# Side-chain swaps in a minibinder against SixA

The target was the phosphohistidine phosphatase SixA from Actinomyces.

Target sequence: MLVRHSKAGHDAPTDLERQLTSKGRTMADELARVLDRRISEIDLLLVSPAARARQTARPLQDRLRTGQVRVEPEIYHHGPHGILGLLEPLPEAVRTVVVVGHEPTVSILAHTLHDTDDDLAGQVSFGVPTATALLLEVTGPWAGLGPQQAHLSEIVTVRR

Starting binder sequence: MRFERKNLKTPEEIREEVIEIEKEIFLKLDEKDGQYGERERELLEHLPPITILVHFPTDDLEKARKVYEIALKVYEELNR

Structure prediction before any mutation:
């Protein structure tokens, strides 16, 4: 599952330190509430070091049973390539991974991996709103992850 | 630092250069905070081939060169 962080403000010393707005925190909690109905647990939660991503991840940890949490600089710095590099070496025992990252990275990765030219492919190619989750079903091993080797089954967006 | 057109000889040399270009493209687009104008939105459709070259190496020199040209054009448009 790929998540775009929730709504953030601009009043911070650095981009990494930009915080969620009050509305952004509400949206992140609502997203976590909705996702609790979509997935049973999180085996691995991979989070960008950006404050806005970590703040978006917190309600996910609080509401869903979460195994390991890792803050990974590659999600912030290396686009889709960075995320793929984190996913490929994962053990097969890891079943459900949530990545909290940024646009356009999460949309471009989802589009690249998606195996069908359908309405969801069209939607994700335009980018997705803040506090949006892209649910992907990986059809093979993590080491075989590549173009068209997953299926985008749902886009979950919060609008409050 | 701007990316100058280089006469790169192998697919791997091209890939190494495109890796650095891709990083800058995604950083600049993330700075837009999802507030894309028509120009930026049109550029998004060109990003999947760049990601494919970067993460999934090819032996096809001409394919790699085509993606290199795309990456340079996208970067140039973002910095115009």
């Amino acid at each position: 599952m790929l998540v775009r962080h929730s709504k953030a403000g601009h009043d911070a010393p650095t981009d990494l330190e930009r915080q969620l707005t009050s509305k952004g925190r509400t949206m992140a909690d609502e997203l976590a509430r909705v996702l609790d109905r979509r997935i049973s647990e999180i085996d691995l939660l991979l989070v960008s070091p950006a404050a806005r991503a970590r703040q978006t991840a917190r309600p996910l940890q609080d509401r869903l049973r979460t195994g390991q949490v890792r803050v990974e600089p590659e999600i912030y710095h290396h686009g889709p390539h960075g995320i793929l590099g984190l996913l490929e070496p994962l053990p097969e025992a890891v079943r459900t991974v949530v990545v909290v990252g940024h646009e356009p990275t999460v949309s471009i990765l989802a589009h690249t991996l998606h195996d069908t030219d359908d309405d969801l492919a069209g939607q994700v190619s335009f980018g997705v709103p803040t506090a949006t989750a892209l649910l992907l079903e990986v059809t093979g091993p993590w080491a075989g992850l590549g173009p068209q080797q997953a299926h985008l089954s749902e886009i979950v967006t919060v609008r409050r | 630092m701007r990316f100058e057109r280089k006469n790169l000889k192998t697919p791997e040399e091209i890939r190494e250069e495109v890796i650095e270009i891709e990083k800058e493209i995604f950083l600049k687009l993330d700075e837009k905070d999802g507030q894309y104008g028509e120009r930026e939105r049109e550029l998004l459709e060109h990003l999947p081939p760049i990601t494919i070259l970067v993460h999934f190496p090819t032996d096809d020199l001409e394919k790699a060169r085509k993606v290199y040209e795309i990456a340079l054009k996208v970067y140039e448009e973002l910095n115009r």

All structures and binding outcomes here are computer predictions, and none was measured.

## 1. Val54Asn

Val54, in the binder's second helix, rested against target His81. The asparagine variant ranked lower than its parent, meaning the best design so far, and was dropped. Asn54 still touched His81, so the contacts did not explain the difference. Possibly a nonpolar side chain suited the histidine ring better than an amide.

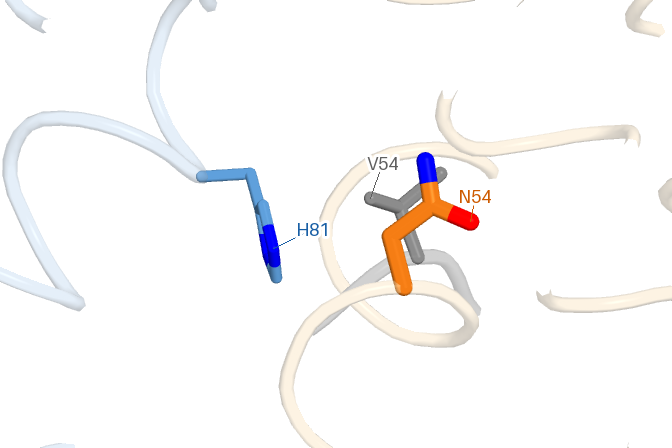
Val54Asn beside target His81, with the old side chain in gray, the new one in orange and the target in blue. The close-ups each come from a single predicted structure, whose polar contacts are dashed; the text follows the consensus of the predictions, so the two can differ.

## 2. Leu47Glu

Glutamate replaced Leu47, a second-helix residue that lay against target Ile108. This variant was a far poorer predicted binder, and leucine stayed. No reliable bound arrangement emerged. A likely cause was the cost of stripping water from a carboxylate to put it beside a hydrocarbon side chain.

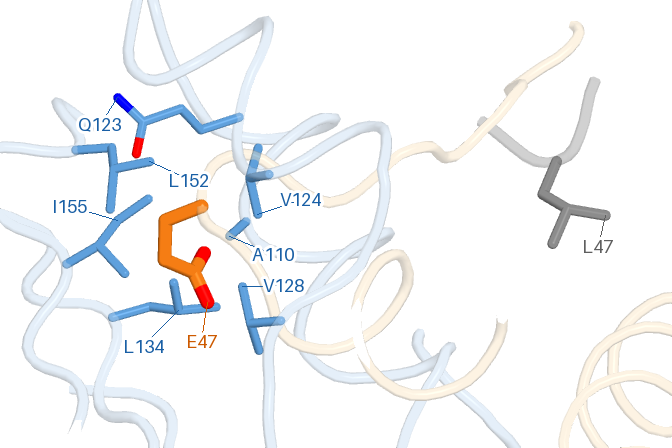
Leu47Glu overlaid on the parent's pose, with target residues including Ala110, Gln123, Val124 and Val128.

## 3. Tyr36Glu

Binder Tyr36, a loop residue that only grazed target Glu103 and Pro104, was swapped for glutamate. The variant ranked far lower and was set aside. Its position on the target was uncertain, although repulsion between the new acid and Glu103 may have contributed.

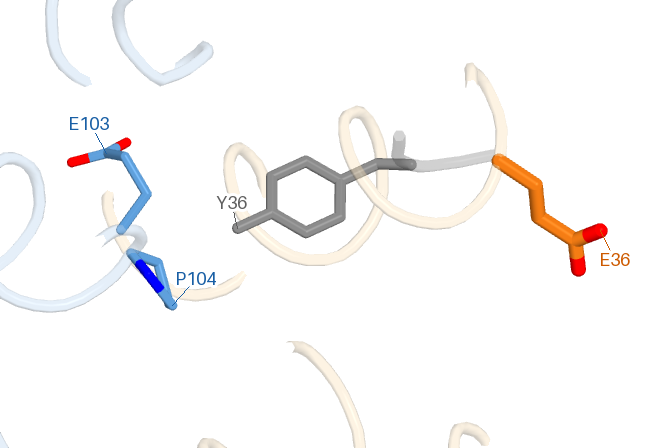
Tyr36Glu superimposed on the parent's pose, near target Glu103 and Pro104.

## 4. Tyr36His

The same tyrosine, at the fringe of target Glu103 and Pro104, became histidine. This swap was expected to hurt binding greatly, so Tyr36 remained. The complex could not be modelled with confidence. Because histidine is mostly neutral, charge repulsion could not account for both swaps here. The tyrosine may have supported the shape of the binder's loop, a role that its faint target contacts would not reveal.

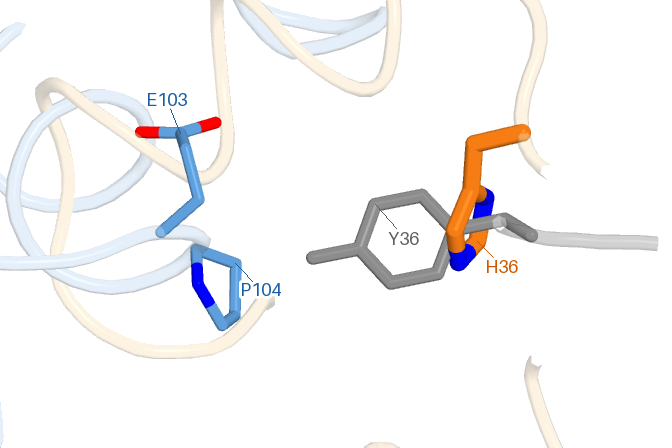
Tyr36His superimposed on the parent's pose, near target Glu103 and Pro104.

## 5. Leu44Lys

Leu44 in the second helix, which leaned on target Pro104, was changed to lysine. The result ranked far below the parent and was discarded. There was no dependable pose from which to read new contacts. Lysine has a long aliphatic stem, but its charged tip was probably ill suited to this nonpolar patch.

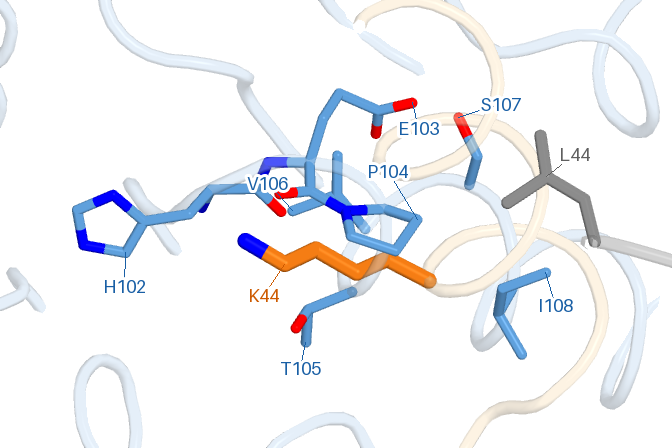
Leu44Lys placed on the parent's pose, alongside the target stretch from His102 to Ile108.

## 6. Asp33Leu

Leucine replaced binder Asp33, a loop residue that formed salt bridges with target Arg4 and Arg18, touched His10 and hydrogen-bonded to Arg4 through its own backbone. Predicted binding was much poorer, and the parent stood. The variant had no trustworthy placement on the target. Leucine cannot pair with arginine's positive charge, so the loop had presumably lost an electrostatic anchor.

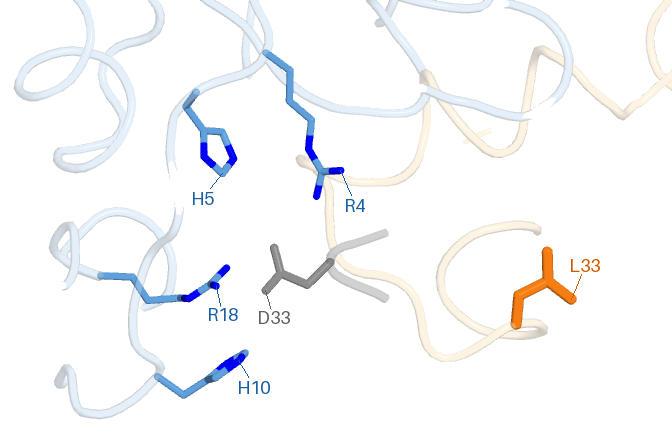
Asp33Leu overlaid on the parent's pose, with target Arg4, His5, His10 and Arg18.

## 7. Leu47Pro

Binder Leu47, the helical neighbor of target Ile108, was swapped for proline. The variant ranked far lower and was not kept. Its binding mode was left unresolved. Proline lacks a backbone amide hydrogen and may have distorted the helix. Like glutamate, it also took away the leucine side chain that had covered Ile108, which could underlie both results.

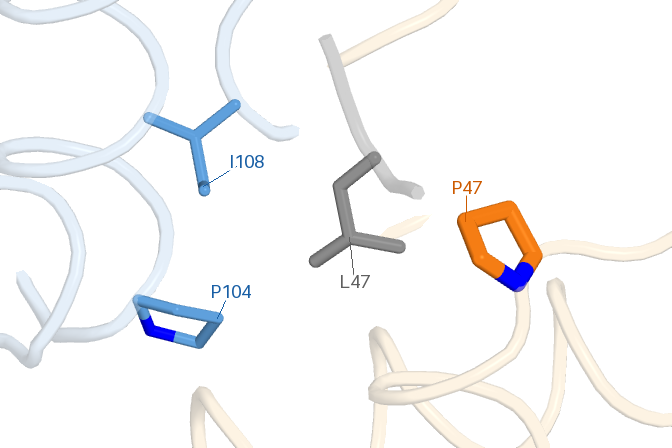
Leu47Pro placed on the parent's pose, next to target Pro104 and Ile108.

## 8. Phe56Trp

Phe56, in the loop just after the binder's second helix, sat among target Leu84, Leu145, Gly146 and Pro147. With tryptophan there, the variant ranked higher and became the new parent.

Trp56 retained those neighbors, reached target Thr112, and made hydrogen bonds to Glu88 and the backbone of Leu145. The larger indole probably filled the site more fully while supplying a hydrogen-bond donor that phenylalanine lacks. The gain came despite the loss of a salt bridge between binder Asp30 and target Arg52.

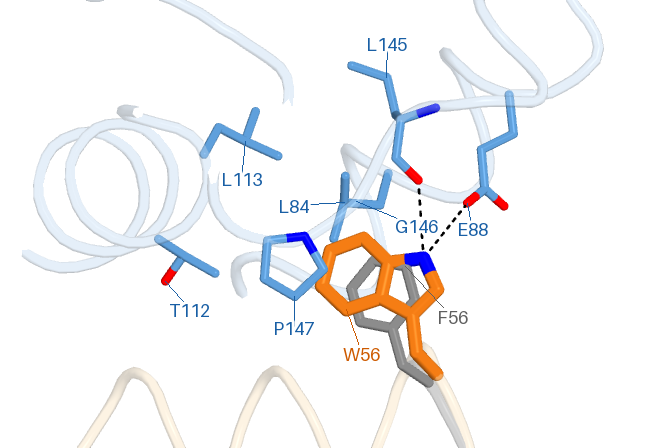
Phe56Trp among target Leu84, Glu88, Thr112, Leu145, Gly146 and Pro147.

## 9. His55Val

Valine replaced His55 at the end of the second helix, where the histidine had hydrogen-bonded to target His81 and Glu88 and pressed against Leu84. The swap was expected to hurt considerably and was dropped. Val55 touched Leu84 and Pro147 but offered no polar partner to His81 or Glu88, which likely explained the decline. New hydrogen bonds from binder Asp30 to target Thr105 and from binder Asp33 to target His5 did not compensate.

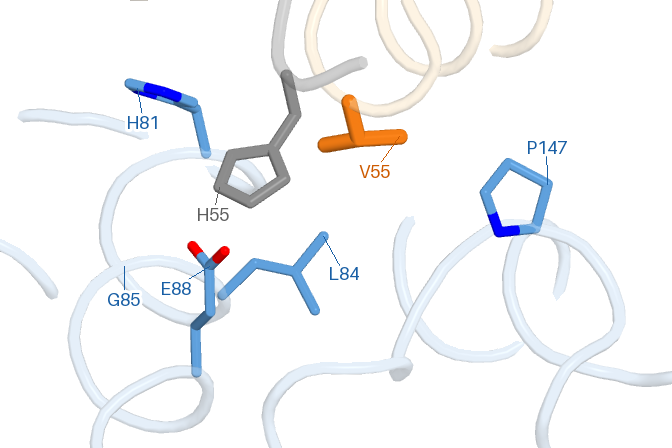
His55Val with target His81, Leu84, Glu88 and Pro147.

## 10. Phe26His

Phe26 in the first helix spanned target Gly79, Pro80, Pro104, Thr105 and Ile108. Histidine in its place gave a poorer predicted binder, so phenylalanine was retained.

His26 kept the prolines and hydrogen-bonded to Thr105, but no longer reached Gly79 or Ile108. A smaller, more polar ring seemed to cover this surface less well. Elsewhere, binder Trp56 lost its hold on target Leu145, binder Leu44 shifted from target Pro104 to Phe126, and binder Arg41 gained a hydrogen bond to the Phe126 backbone.

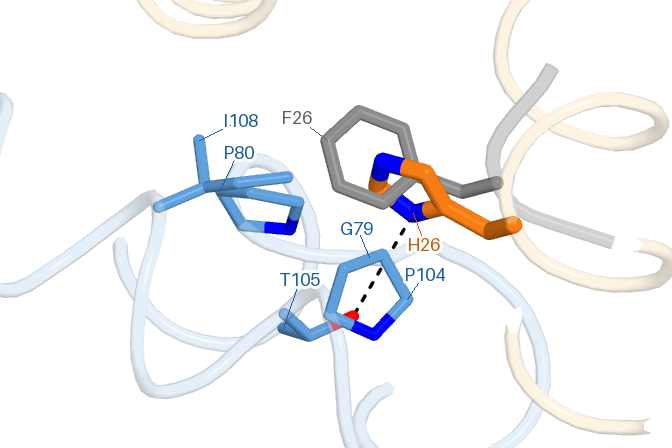
Phe26His against target Gly79, Pro80, Pro104, Thr105 and Ile108.

## 11. Asp33Trp

Binder Asp33, still paired with target Arg4 and Arg18, was changed to tryptophan. The variant ranked far below the parent and went no further. Trp33 lay against target Arg4, Glu103 and Pro104, but the salt bridges and backbone hydrogen bond were gone, and binder Pro48 parted from target Ile108. Together with the leucine variant, this suggested that nonpolar bulk could not stand in for the negative charge.

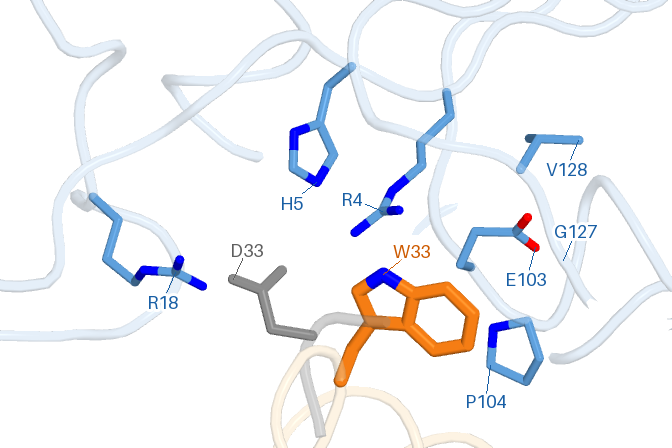
Asp33Trp with target residues including Arg4, Arg18, Glu103 and Pro104.

## 12. Ile52Phe

Phenylalanine replaced Ile52, which reached from the second helix to target Thr112 and Pro147. This was a much poorer predicted binder, and isoleucine stayed.

Phe52 kept only Pro147. Binder Trp56 also lost target Leu145, and binder Pro48 lost target Ile108, suggesting that the rigid ring had nudged this part of the binder out of place. Contacts gained farther away, including a restored salt bridge from binder Asp30 to target Arg52, were not enough to offset the losses.

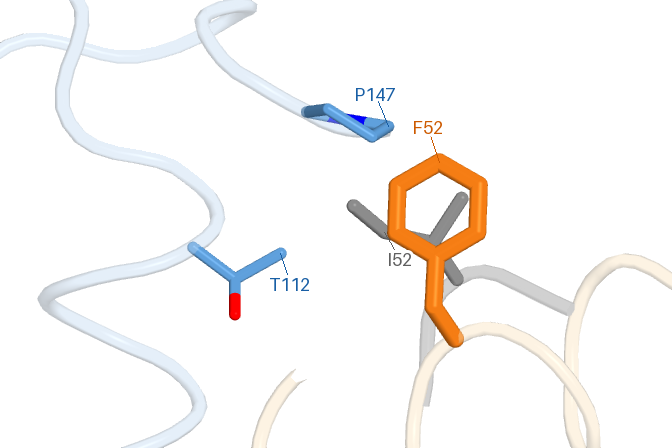
Ile52Phe beside target Thr112 and Pro147.

## 13. Leu44Met

Binder Leu44, in contact with target Pro104, was swapped for methionine. The change was expected to help, and it joined Trp56 in the parent. Met44 met target Phe126 instead of Pro104. Its flexible thioether side chain, a common partner for aromatic rings, may have fitted better here. The contrast with lysine suggested that extra reach was useful only when the side chain stayed nonpolar.

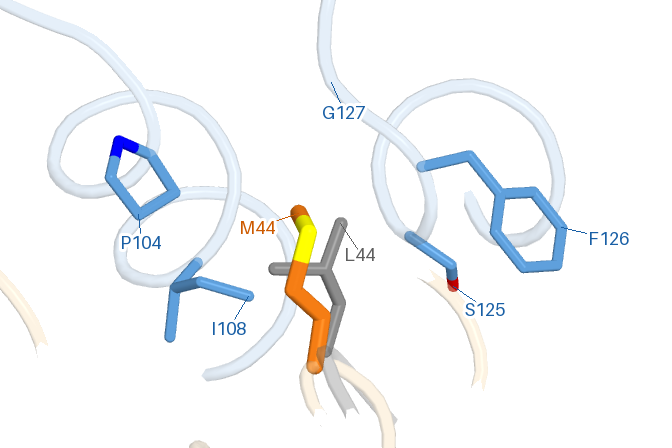
Leu44Met with target Pro104, Ile108, Ser125, Phe126 and Gly127.

## 14. Glu45Pro

Glu45, within the second helix and only brushing target Phe126, became proline. The variant ranked far lower, leaving the parent unchanged. No convincing complex was predicted. With so little direct contact to lose, the likelier explanation was disruption of the helix that carried much of the interface.

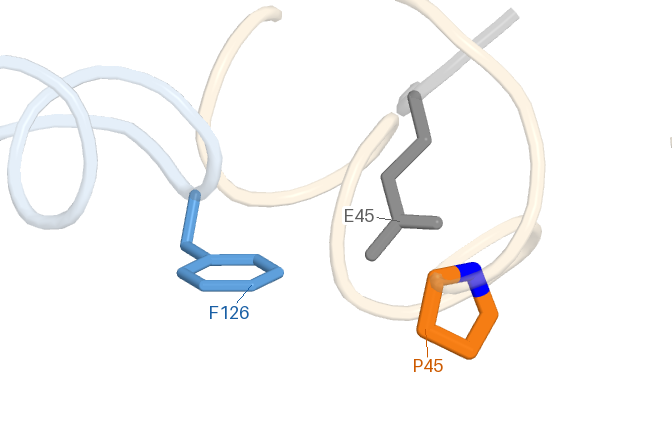
Glu45Pro overlaid on the parent's pose, beside target Phe126.

## 15. Arg41Tyr

Tyrosine replaced Arg41, a second-helix residue lying along target Phe126. The swap was expected to hurt and was not carried forward. Tyr41 still touched Phe126 and added a hydrogen bond to its backbone. Binder Asp30 regained contact with target Arg52 and His102, while binder Tyr36 lost target Pro104. These mixed changes gave no clear reason for the lower rank.

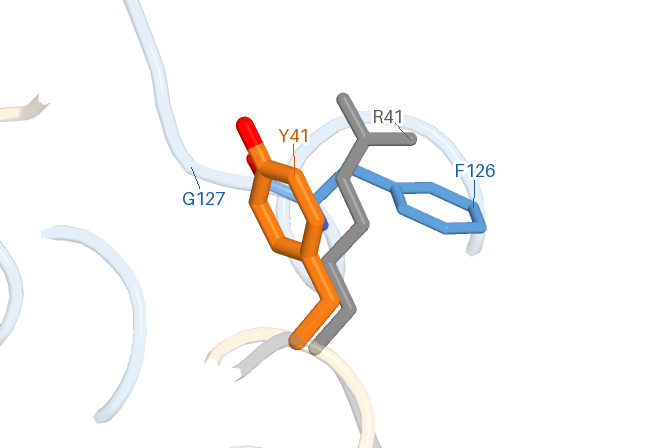
Arg41Tyr next to target Phe126 and Gly127.

## 16. Asp30Trp

Asp30 in the first helix, whose negative charge sat near that of target Asp15, was changed to tryptophan. The variant ranked about level with the parent, which was retained.

Trp30 touched target Asp15, Tyr76, His77 and His102, while binder Pro48 moved from target Ile108 to Thr112. Any benefit from relieving repulsion and covering more surface may have been cancelled by the adjustment needed to fit the indole.

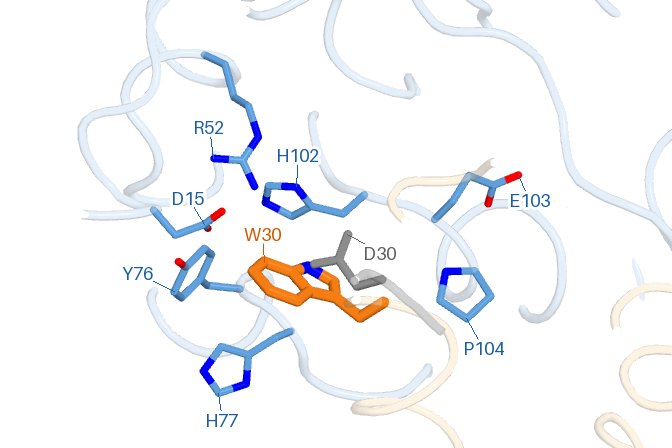
Asp30Trp among target Asp15, Arg52, Tyr76, His77 and His102.

## 17. Ile19Leu

Ile19, in the first helix, had no consistent contact with the target. Swapping it for leucine left predicted binding essentially unchanged, and the swap was not adopted. Leu19 reached target His81, but this apparently peripheral contact seemed to add little.

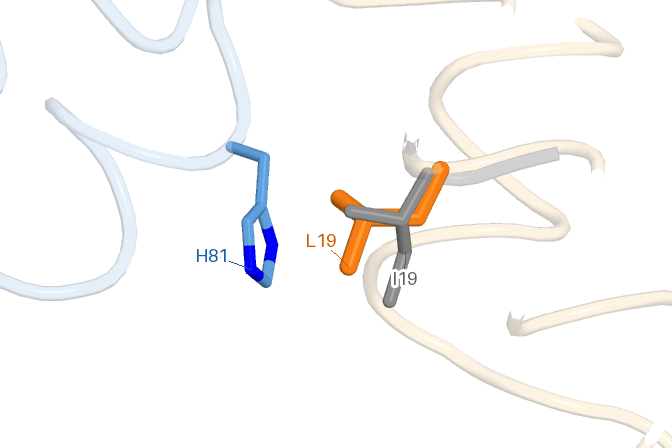
Ile19Leu near target His81.

## 18. Asp30Phe

Phenylalanine replaced binder Asp30, the acid lying close to target Asp15. The variant was a better predicted binder, and the swap was kept.

Phe30 settled against target Tyr76 and His102. Binder Pro48 gained target His111 while keeping Ile108, and binder Tyr36 lost target Pro104. Charge removal alone was an unlikely explanation, since tryptophan had also removed the charge. The smaller ring probably joined the aromatic neighbors without pulling Pro48 away from Ile108.

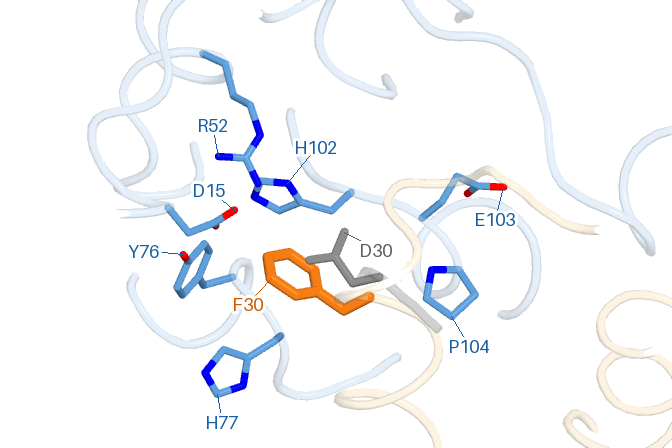
Asp30Phe among target Asp15, Arg52, Tyr76, His77 and His102.

## The resulting design

The best design overall combined Phe56Trp, Leu44Met and Asp30Phe. It ranked far higher than the starting binder, and its interface was predicted with confidence.

Final binder sequence: MRFERKNLKTPEEIREEVIEIEKEIFLKLFEKDGQYGERERELMEHLPPITILVHWPTDDLEKARKVYEIALKVYEELNR

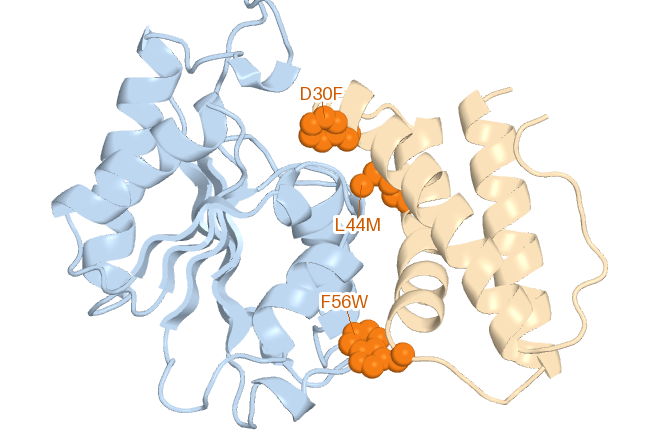
The final complex, with the target in pale blue, the binder in pale orange and the side chains of Phe30, Met44 and Trp56 as orange spheres.

## What the predictions favored for SixA

The predictions favored a nonpolar center over target Pro80, Pro104, Ile108 and Thr112, supplied largely by binder Phe26, Leu29, Leu47, Pro48 and Ile52. Among the residues tried, position 26 did best with a nonpolar aromatic ring, and positions 47 and 52 with branched aliphatic side chains. Leu29 and Pro48 were never varied, so their roles rested on modelled contacts alone.

Around that center, side-chain shape appeared to matter as much as hydrophobicity. Tryptophan was preferred at binder position 56, where it lay against target Leu84 and Pro147 and hydrogen-bonded to the Leu145 backbone. Flexible methionine suited position 44, touching target Ile108 and Phe126 in the final complex. At position 30, facing target Tyr76 and His102, phenylalanine helped where the larger tryptophan made no difference.

Polar residues were favored where the target offered specific partners: aspartate at binder position 33 for target Arg4 and Arg18, and histidine at 55 for target His81 and Glu88. Binder Tyr36, Arg41 and Val54 also outranked their replacements, for less evident reasons.

The predictions argued against burying charge at binder positions 44 or 47, putting proline at 45 or 47, placing a bulky ring at 52, or trading the polar anchors at 33 and 55 for hydrophobic side chains.